# A nanobody against the toxin RelE

Target, addiction module toxin RelE: MRVEYDPDFLKQLKKLDVRIRNRFKKVIIIFSKDPNNSVLNNHKLKDEWVGYRSIDVTNDYRAIYEEVKVGNETFAYFSAFGTHEELYSSIN

Starting nanobody: QVQLQESGGGLVQAGGSLRLSCAASGNIRSIRVMGWYRQAPGKEREFVAAINVDGDTDYADSVKGRFTISRDNAKNTVYLQMNSLKPEDTAVYYCASQPRTYWGQGTQVTVSS

Co-folded model of the target and the binder:
């Protein structure tokens, strides 16, 4: 699976602890070889995230992507990175 | 930067219908998902419905079968058709884009018994 990144995704990633960034580098290698690898917990999202998918990076951090078709090719476009709370918590 | 403007709110009797509109302007080519949230007095803002660029939709369980979200790409506008309205649907309805990133000002919906 070919991967592409939104510029804002890369900015978010750069702000994080080097441990999290290094974990993502390992996770994306696994994803590129097999996006269905069980360690990723790859699944469709619901509600306001309809049409997106999530993979686990750490116990708490998630990377959010969508599949994009260009001609006969499909690639993964990563657009959001955050903790479970940041992505799904209640809004006041 | 994206700006969202809601319209179509108002007062309606229980069992009635309303259609909300949300017009997007600014950097609209970056928008992948638009949706609706609502906030009743003294409650947290809750998800109502969303639609993405591919036309996939999702709804809160409390509105499934009664509300329908749709999109007019030519007008960069998302609609929420609300049927079979109940007093419990009374809230300020907010349009949002790129989940939780851009918000409209809100439009009041009041459902009287």
């Amino acid at each position: 699976m070919r991967v592409e990144y939104d510029p804002d995704f890369l900015k978010q990633l750069k702000k994080l602890d080097v441990r999290i960034r290094n974990r993502f580098k390992k996770v994306i290698i696994i994803f590129s070889k097999d996006p269905n690898n069980s360690v990723l917990n790859n699944h469709k999202l619901k509600d306001e995230w309809v049409g997106y998918r999530s993979i686990d990076v750490t116990n708490d951090y998630r990377a959010i992507y969508e599949e994009v078709k260009v001609g006969n090719e499909t690639f993964a476009y990563f657009s959001a990175f955050g903790t479970h709370e940041e992505l799904y918590s209640s809004i006041n | 930067q994206v700006q969202l403007q809601e319209s179509g709110g108002g007062l309606v009797q229980a069992g009635g219908s309303l259609r909300l509109s949300c017009a997007a302007s600014g950097n609209i080519r970056s928008i992948r998902v638009m949706g609706w949230y609502r906030q009743a007095p003294g409650k947290e803002r809750e998800f109502v419905a969303a639609i993405n660029v591919d036309g996939d939709t999702d709804y809160a369980d409390s509105v499934k079968g009664r509300f329908t979200i749709s999109r007019d790409n030519a007008k960069n506008t998302v609609y929420l058709q609300m049927n079979s309205l109940k007093p419990e649907d009374t809230a300020v309805y907010y349009c949002a884009s790129q989940p939780r990133t851009y918000w409209g000002q809100g439009t009041q919906v009041t459902v009287s018994s």

The site on RelE includes a loop from Lys46 to Tyr52, strand residues such as Glu66, Val68, Phe75, Tyr77 and Ser79, the patch from Asp6 to Asp8, and the tail from Leu87 to Asn92. Numbering is sequential along each chain, with no antibody scheme applied.

All structures and binding effects here come from calculation rather than experiment. Each variant mutates the binder and is compared with the parent sequence, the best design up to that point.

## CDR1 and CDR2 at the target's strand and loop

What happens with R32D and D58L together? Binder Arg32 forms a salt bridge with target Glu66, while Asp58 lies against target Asp47 and Val50 and hydrogen-bonds to the Asp47 backbone.

Prediction: The pair is strongly disfavored, and no reliable pose emerges. Asp32 could repel Glu66 and leucine cannot make the side-chain hydrogen bond, but their effects cannot be separated.

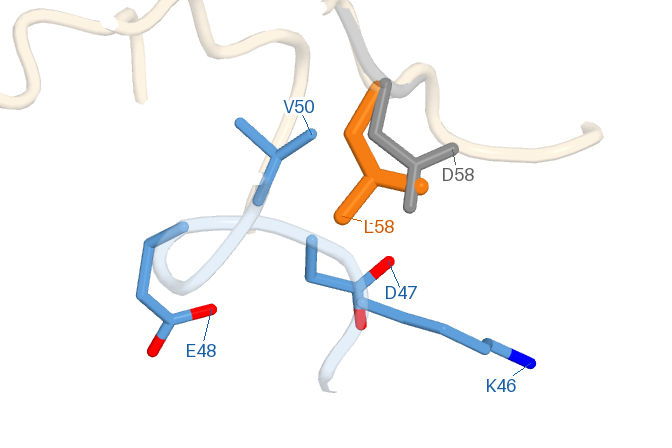
D58L near target Asp47 and Val50, with the old side chain gray, the new one orange and target residues blue. The close-ups each come from a single predicted structure, whose polar contacts are dashed; only those that persist from model to model count as bonds in the text.

How does V33T fare? Binder Val33 rests against target Tyr52.

Prediction: The modelled interface improves, and Thr33 is carried forward. It hydrogen-bonds to the backbone of target Val50, probably because threonine adds a hydroxyl to a valine-like shape. CDR3 gains packing on target Trp49, Ser79 and Asp8, while the framework loses hydrogen bonds to target Glu48, Ser90 and Ile91.

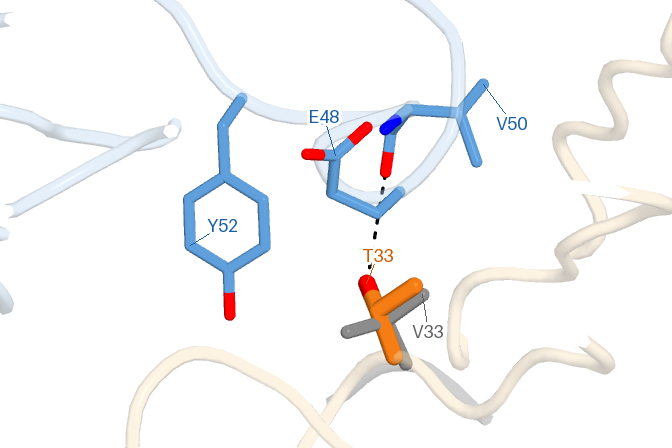
V33T with target Glu48, Val50 and Tyr52.

What does D58S do? Binder Asp58 bonds to the backbone of target Asp47, yet sits close to that residue's like charge.

Prediction: This variant ranks far worse and cannot be placed with confidence. Serine may be too short to keep the hydrogen bond, a loss that would outweigh any relief from repulsion.

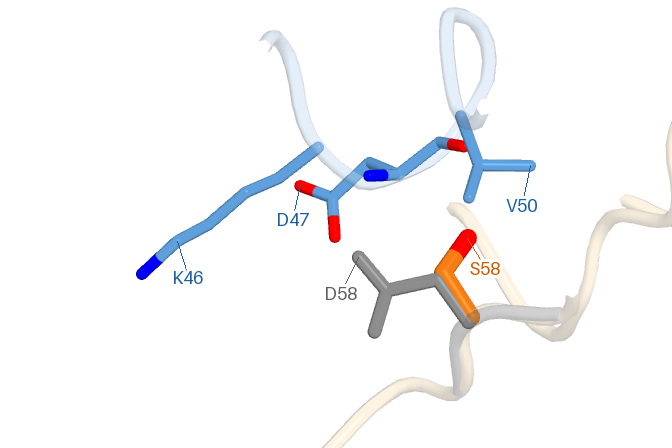
D58S beside target Lys46, Asp47 and Val50.

## CDR3 and the flanks of the site

What follows from Q98G with R100G? Binder Gln98 touches target Trp49, and Arg100 currently forms a salt bridge with target Asp8.

Prediction: The double mutation is predicted to be very damaging, leaving no dependable pose. Glycine removes both side chains and may loosen CDR3, though neither mutation can be singled out.

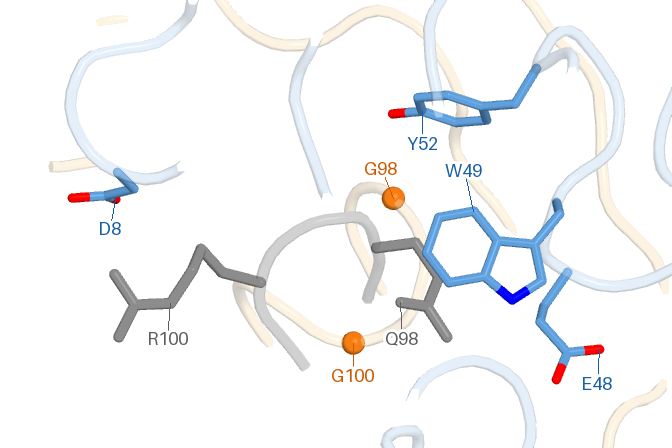
Q98G and R100G with target Asp8, Glu48, Trp49 and Tyr52.

What is the effect of R29Y? Binder Arg29 has no stable contact with the target.

Prediction: Computed binding goes up, and Tyr29 enters the parent sequence. Its ring lies against target Phe75 and Tyr77, an aromatic patch that plausibly suits it better than a flexible, charged chain. The pose shifts: binder Ser30 reaches target Asp6, Arg32 meets Val68 and Thr33 meets Tyr52, while CDR3 gives up its recently gained packing.

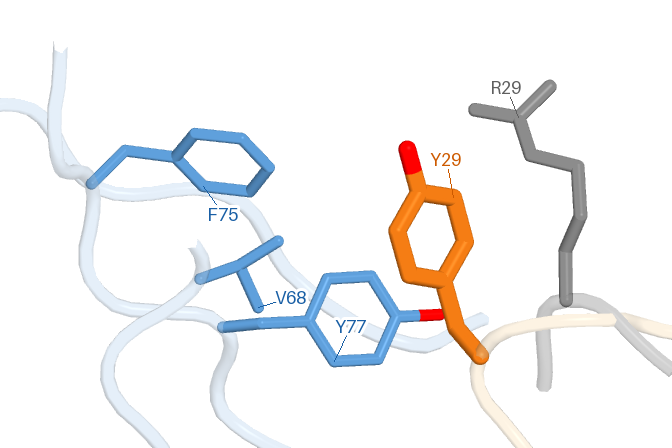
R29Y with target Val68, Phe75 and Tyr77.

How does D58W compare? The mutation replaces the binder aspartate lying against target Asp47 and Val50.

Prediction: It is heavily disfavored by the calculation, which finds no convincing pose. With both small and large replacements faring poorly, this position seems to need aspartate's particular hydrogen-bonding geometry.

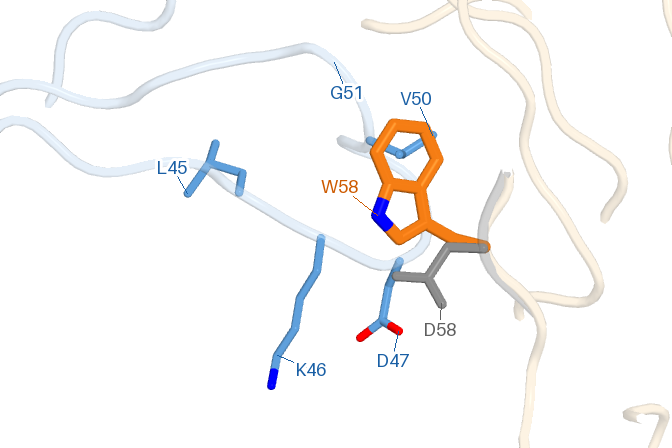
D58W beside target Lys46, Asp47, Val50 and Gly51.

What about N27G with Y59P? Binder Asn27 only grazes target Asp6 and Tyr77, and Tyr59 grazes target Asp47.

Prediction: The modelled interface deteriorates sharply. Neither new residue holds a contact, and the pose moves, adding CDR3 packing but stripping binder Tyr29 and Ser30 of their partners. Glycine and proline both alter backbone preferences, so either could be responsible.

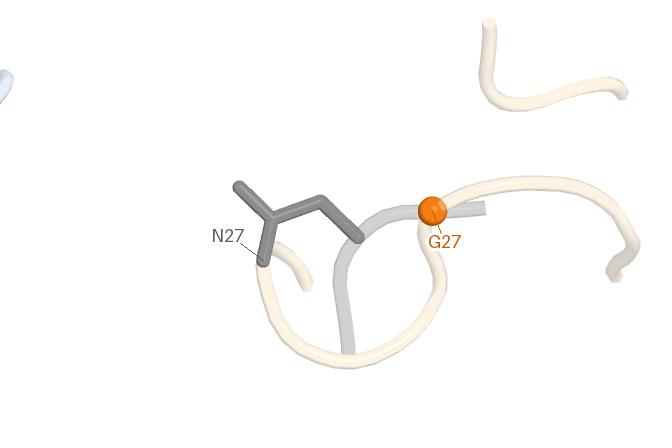
N27G, with no target residue near enough to be drawn.

## Around target Glu66, Trp49 and Asp6

What does R32Q change? Binder Arg32 lies along target Glu66 and Val68 and pairs with the Glu66 charge.

Prediction: The variant ranks worse. Gln32 still touches Glu66 but loses the salt bridge and the Val68 contact, suggesting that charge, reach or both matter.

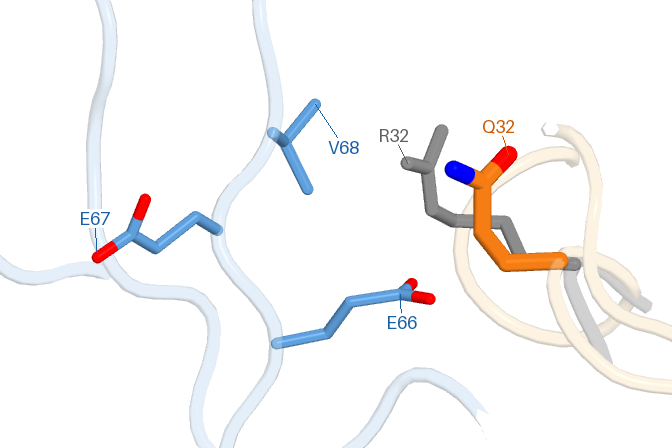
R32Q with target Glu66, Glu67 and Val68.

How do N52S and P99A fare together? Binder Asn52 sits against target Gly51, and Pro99 against target Glu48, Trp49 and Tyr52.

Prediction: The pair is favored, and both mutations are kept. Ser52 only brushes target Val50 and Gly51, while Ala99 retains Glu48 and Trp49. Binder Thr33 gains packing on Val50, and Arg100 loses packing on Glu48. Smaller side chains may let the target loop settle, but neither can take sole credit.

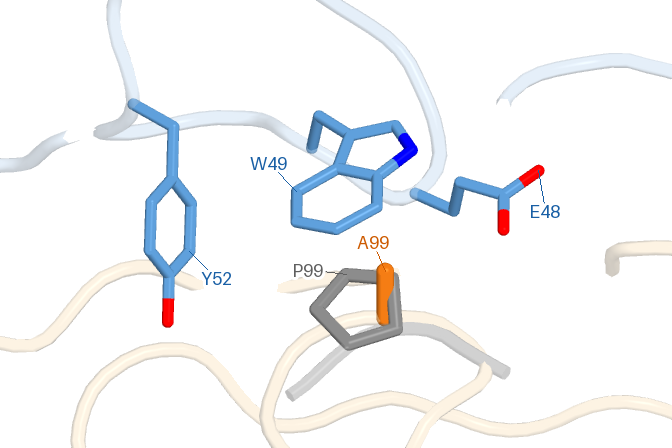
P99A with target Glu48, Trp49 and Tyr52.

What results from S52Y with Q98T? Binder Ser52 skims target Val50 and Gly51, while Gln98 now touches target Ser79 and hydrogen-bonds to its backbone.

Prediction: Computed binding drops steeply, with no trustworthy pose. Tyrosine might crowd the loop, or threonine might fall short of Ser79.

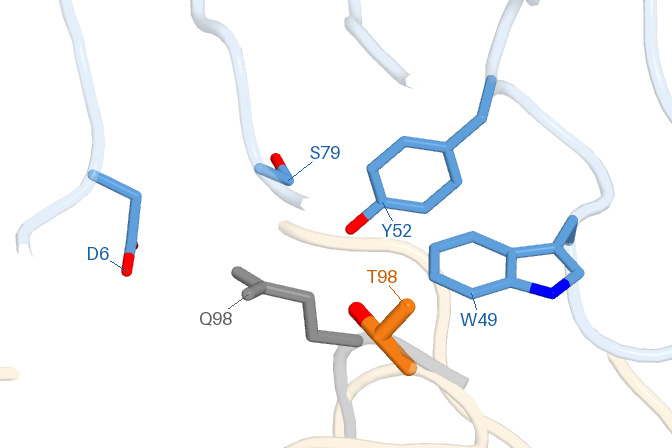
Q98T with target Asp6, Trp49, Tyr52 and Ser79.

What happens with S30R and V53I? Binder Ser30 hydrogen-bonds to target Asp6, and Val53 makes marginal contact with target Glu66.

Prediction: The combination is predicted to be advantageous and becomes the parent sequence. Arg30 forms salt bridges with target Asp6 and Asp8, whereas Ile53 stays marginal. The charge pairing is the likelier cause, though it is not tested alone. Binder Arg45 and Gln98 lose hydrogen bonds to the backbones of target Ile91 and Ser79.

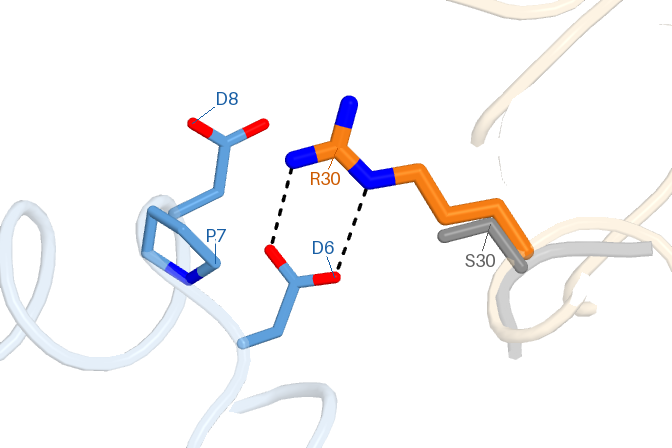
S30R with target Asp6, Pro7 and Asp8.

What is the effect of R32K? Binder Arg32 still spans target Glu66 and Val68.

Prediction: The calculation disfavors it. Lys32 keeps the Glu66 salt bridge but, like glutamine, misses Val68, although binder Arg100 gains a hydrogen bond to the backbone of target Tyr88. Charge alone appears insufficient, and arginine's longer, flat-ended side chain probably supplies useful packing.

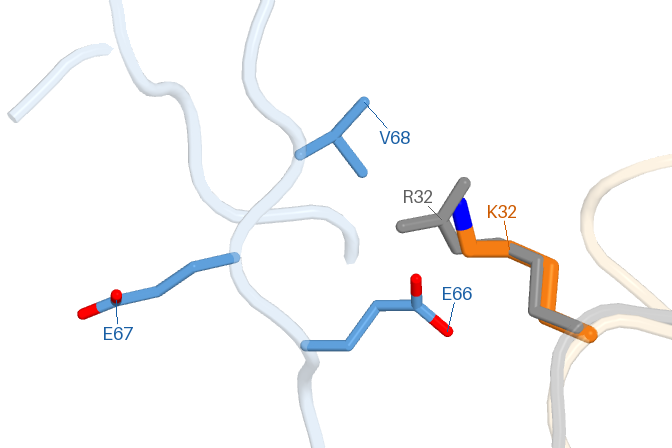
R32K with target Glu66, Glu67 and Val68.

How does R30Y with S52Y compare? Binder Arg30 pairs with target Asp6 and Asp8, and Ser52 lightly touches target Val50 and Gly51.

Prediction: This variant ranks much worse, and its placement is uncertain. Tyrosine cannot form Arg30's salt bridges. Tyr52 has now appeared in two poor variants, which hints at crowding, but always alongside another mutation.

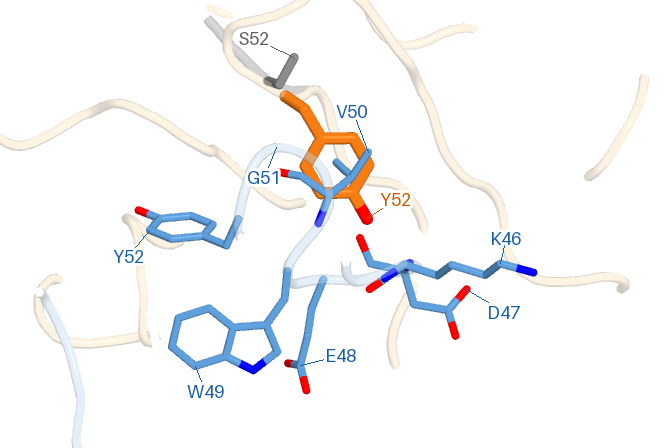
S52Y beside the target loop from Lys46 to Tyr52.

## The Glu48 loop and the target's tail

What does A99D do? Binder Ala99 nestles against target Glu48 and Trp49.

Prediction: The modelled interface deteriorates severely. Asp99 keeps only Trp49, perhaps repelled by Glu48 or simply too large and polar. CDR3 gains hydrogen bonds to target Tyr52 and Leu87, but binder Tyr29 leaves Phe75, Arg32 leaves Val68 and Tyr37 loses its bond to Glu48.

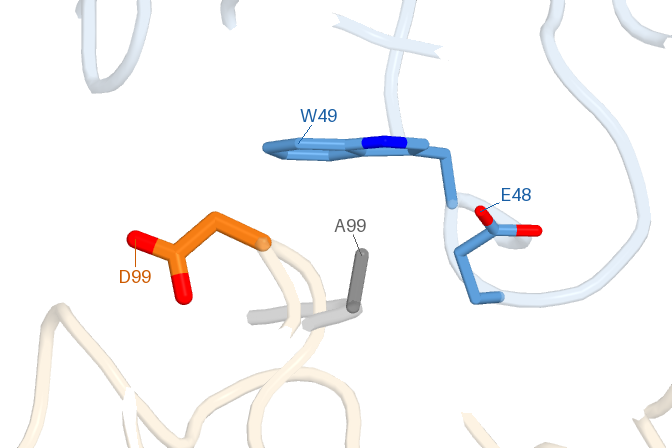
A99D with target Glu48 and Trp49.

What follows from R100Y? Binder Arg100 now forms a salt bridge with target Glu48, lies against Tyr88 and Ile91, and hydrogen-bonds to the Ser89 backbone.

Prediction: Computed binding goes down. Tyr100 finds no lasting partner, and framework Tyr37 and Arg45 lose contacts with target Glu48 and Ile91, respectively. Arginine's charge and reach seem to tie the target's loop and tail together.

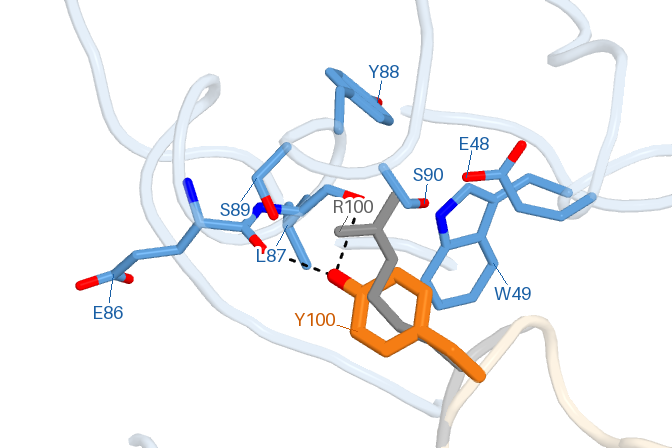
R100Y with target Glu48, Tyr88 and Ser89.

How does T57Y fare? Binder Thr57 just brushes target Val50.

Prediction: The mutation is predicted to be tolerated, ranking about the same, and the parent sequence stays. Tyr57 makes equally scant contact, so its ring apparently adds little.

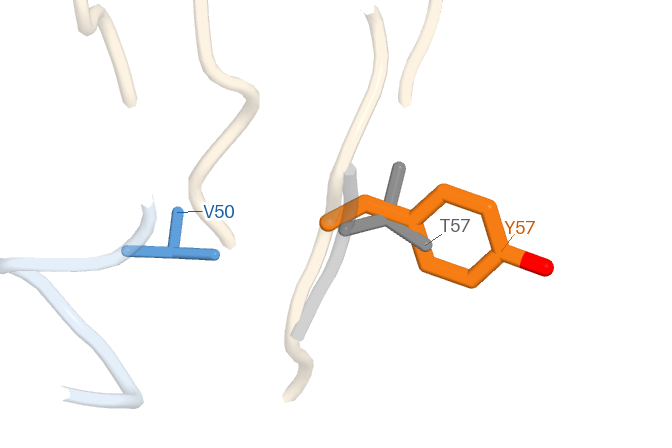
T57Y near target Val50.

What about T33W with R100H? Binder Thr33 touches target Val50 and Tyr52 and bonds to the Val50 backbone, while Arg100 links target Glu48 to the tail.

Prediction: The pair is strongly disfavored, yielding no credible pose. Tryptophan may not fit threonine's space, and histidine is shorter than arginine and mostly uncharged. Either could account for the drop.

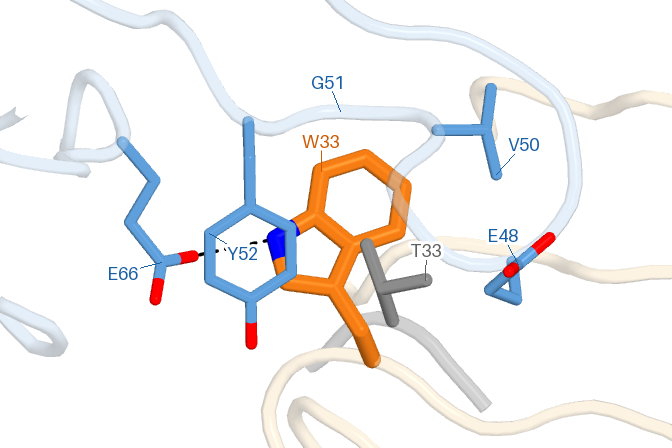
T33W with target Val50, Tyr52 and Glu66.

What happens with A99K? The mutation again replaces the binder alanine touching target Glu48 and Trp49.

Prediction: It is predicted to be highly damaging. Lys99 keeps Trp49 and bonds to the backbone of target Ser79, but loses Glu48. Binder Tyr29, Arg32 and Tyr37 lose packing on target Phe75, Val68 and Glu48, respectively. Since both charges fare poorly, the position probably needs a compact, nonpolar residue.

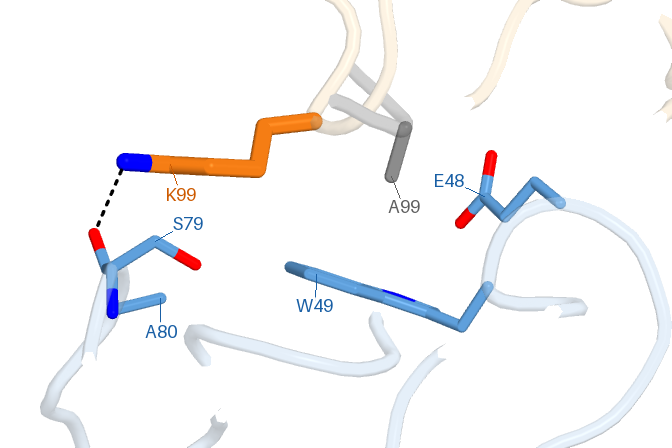
A99K with target Glu48, Trp49 and Ser79.

## What this target asks of a binder

The best design carries R29Y, S30R, V33T, N52S, V53I and P99A. It ranks far above the start, with a confidently predicted interface.

Final sequence: QVQLQESGGGLVQAGGSLRLSCAASGNIYRIRTMGWYRQAPGKEREFVAAISIDGDTDYADSVKGRFTISRDNAKNTVYLQMNSLKPEDTAVYYCASQARTYWGQGTQVTVSS

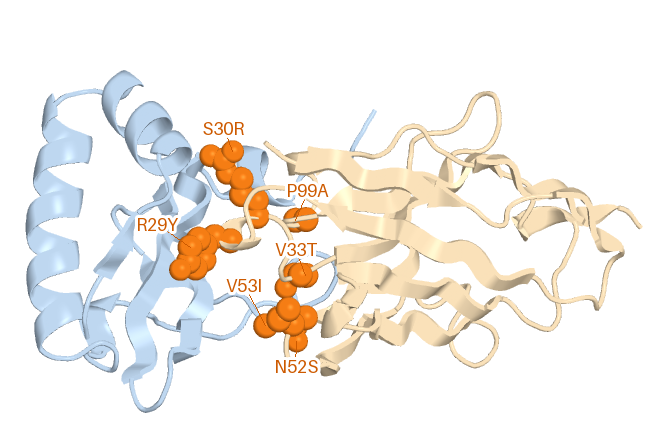
The final complex, with the target pale blue, the binder pale orange and side chains that differ from the start as orange spheres.

The predictions favor arginines facing the target's acidic residues: binder position 30 at Asp6 and Asp8, position 32 at Glu66 and Val68, and position 100 between Glu48 and the tail. They also favor an aromatic ring at 29 against target Phe75 and Tyr77.

Along the target loop, the preferred binder residues are Thr33 and Asp58 for hydrogen bonds to the backbone, and compact Ala99 against Glu48 and Trp49. Binder Gln98 rests on target Tyr52 and Ser79. Framework Tyr37, Arg45, Phe47 and Trp103 complete the modelled interface around target Asp47, Glu48 and Ile91.

The calculations argue against replacing Asp58, Arg32 or Arg100, and against either charge at 99. Bulky residues at 33 and 52, and glycine or proline substitutions in the CDRs, also look risky, although that evidence comes only from paired mutations.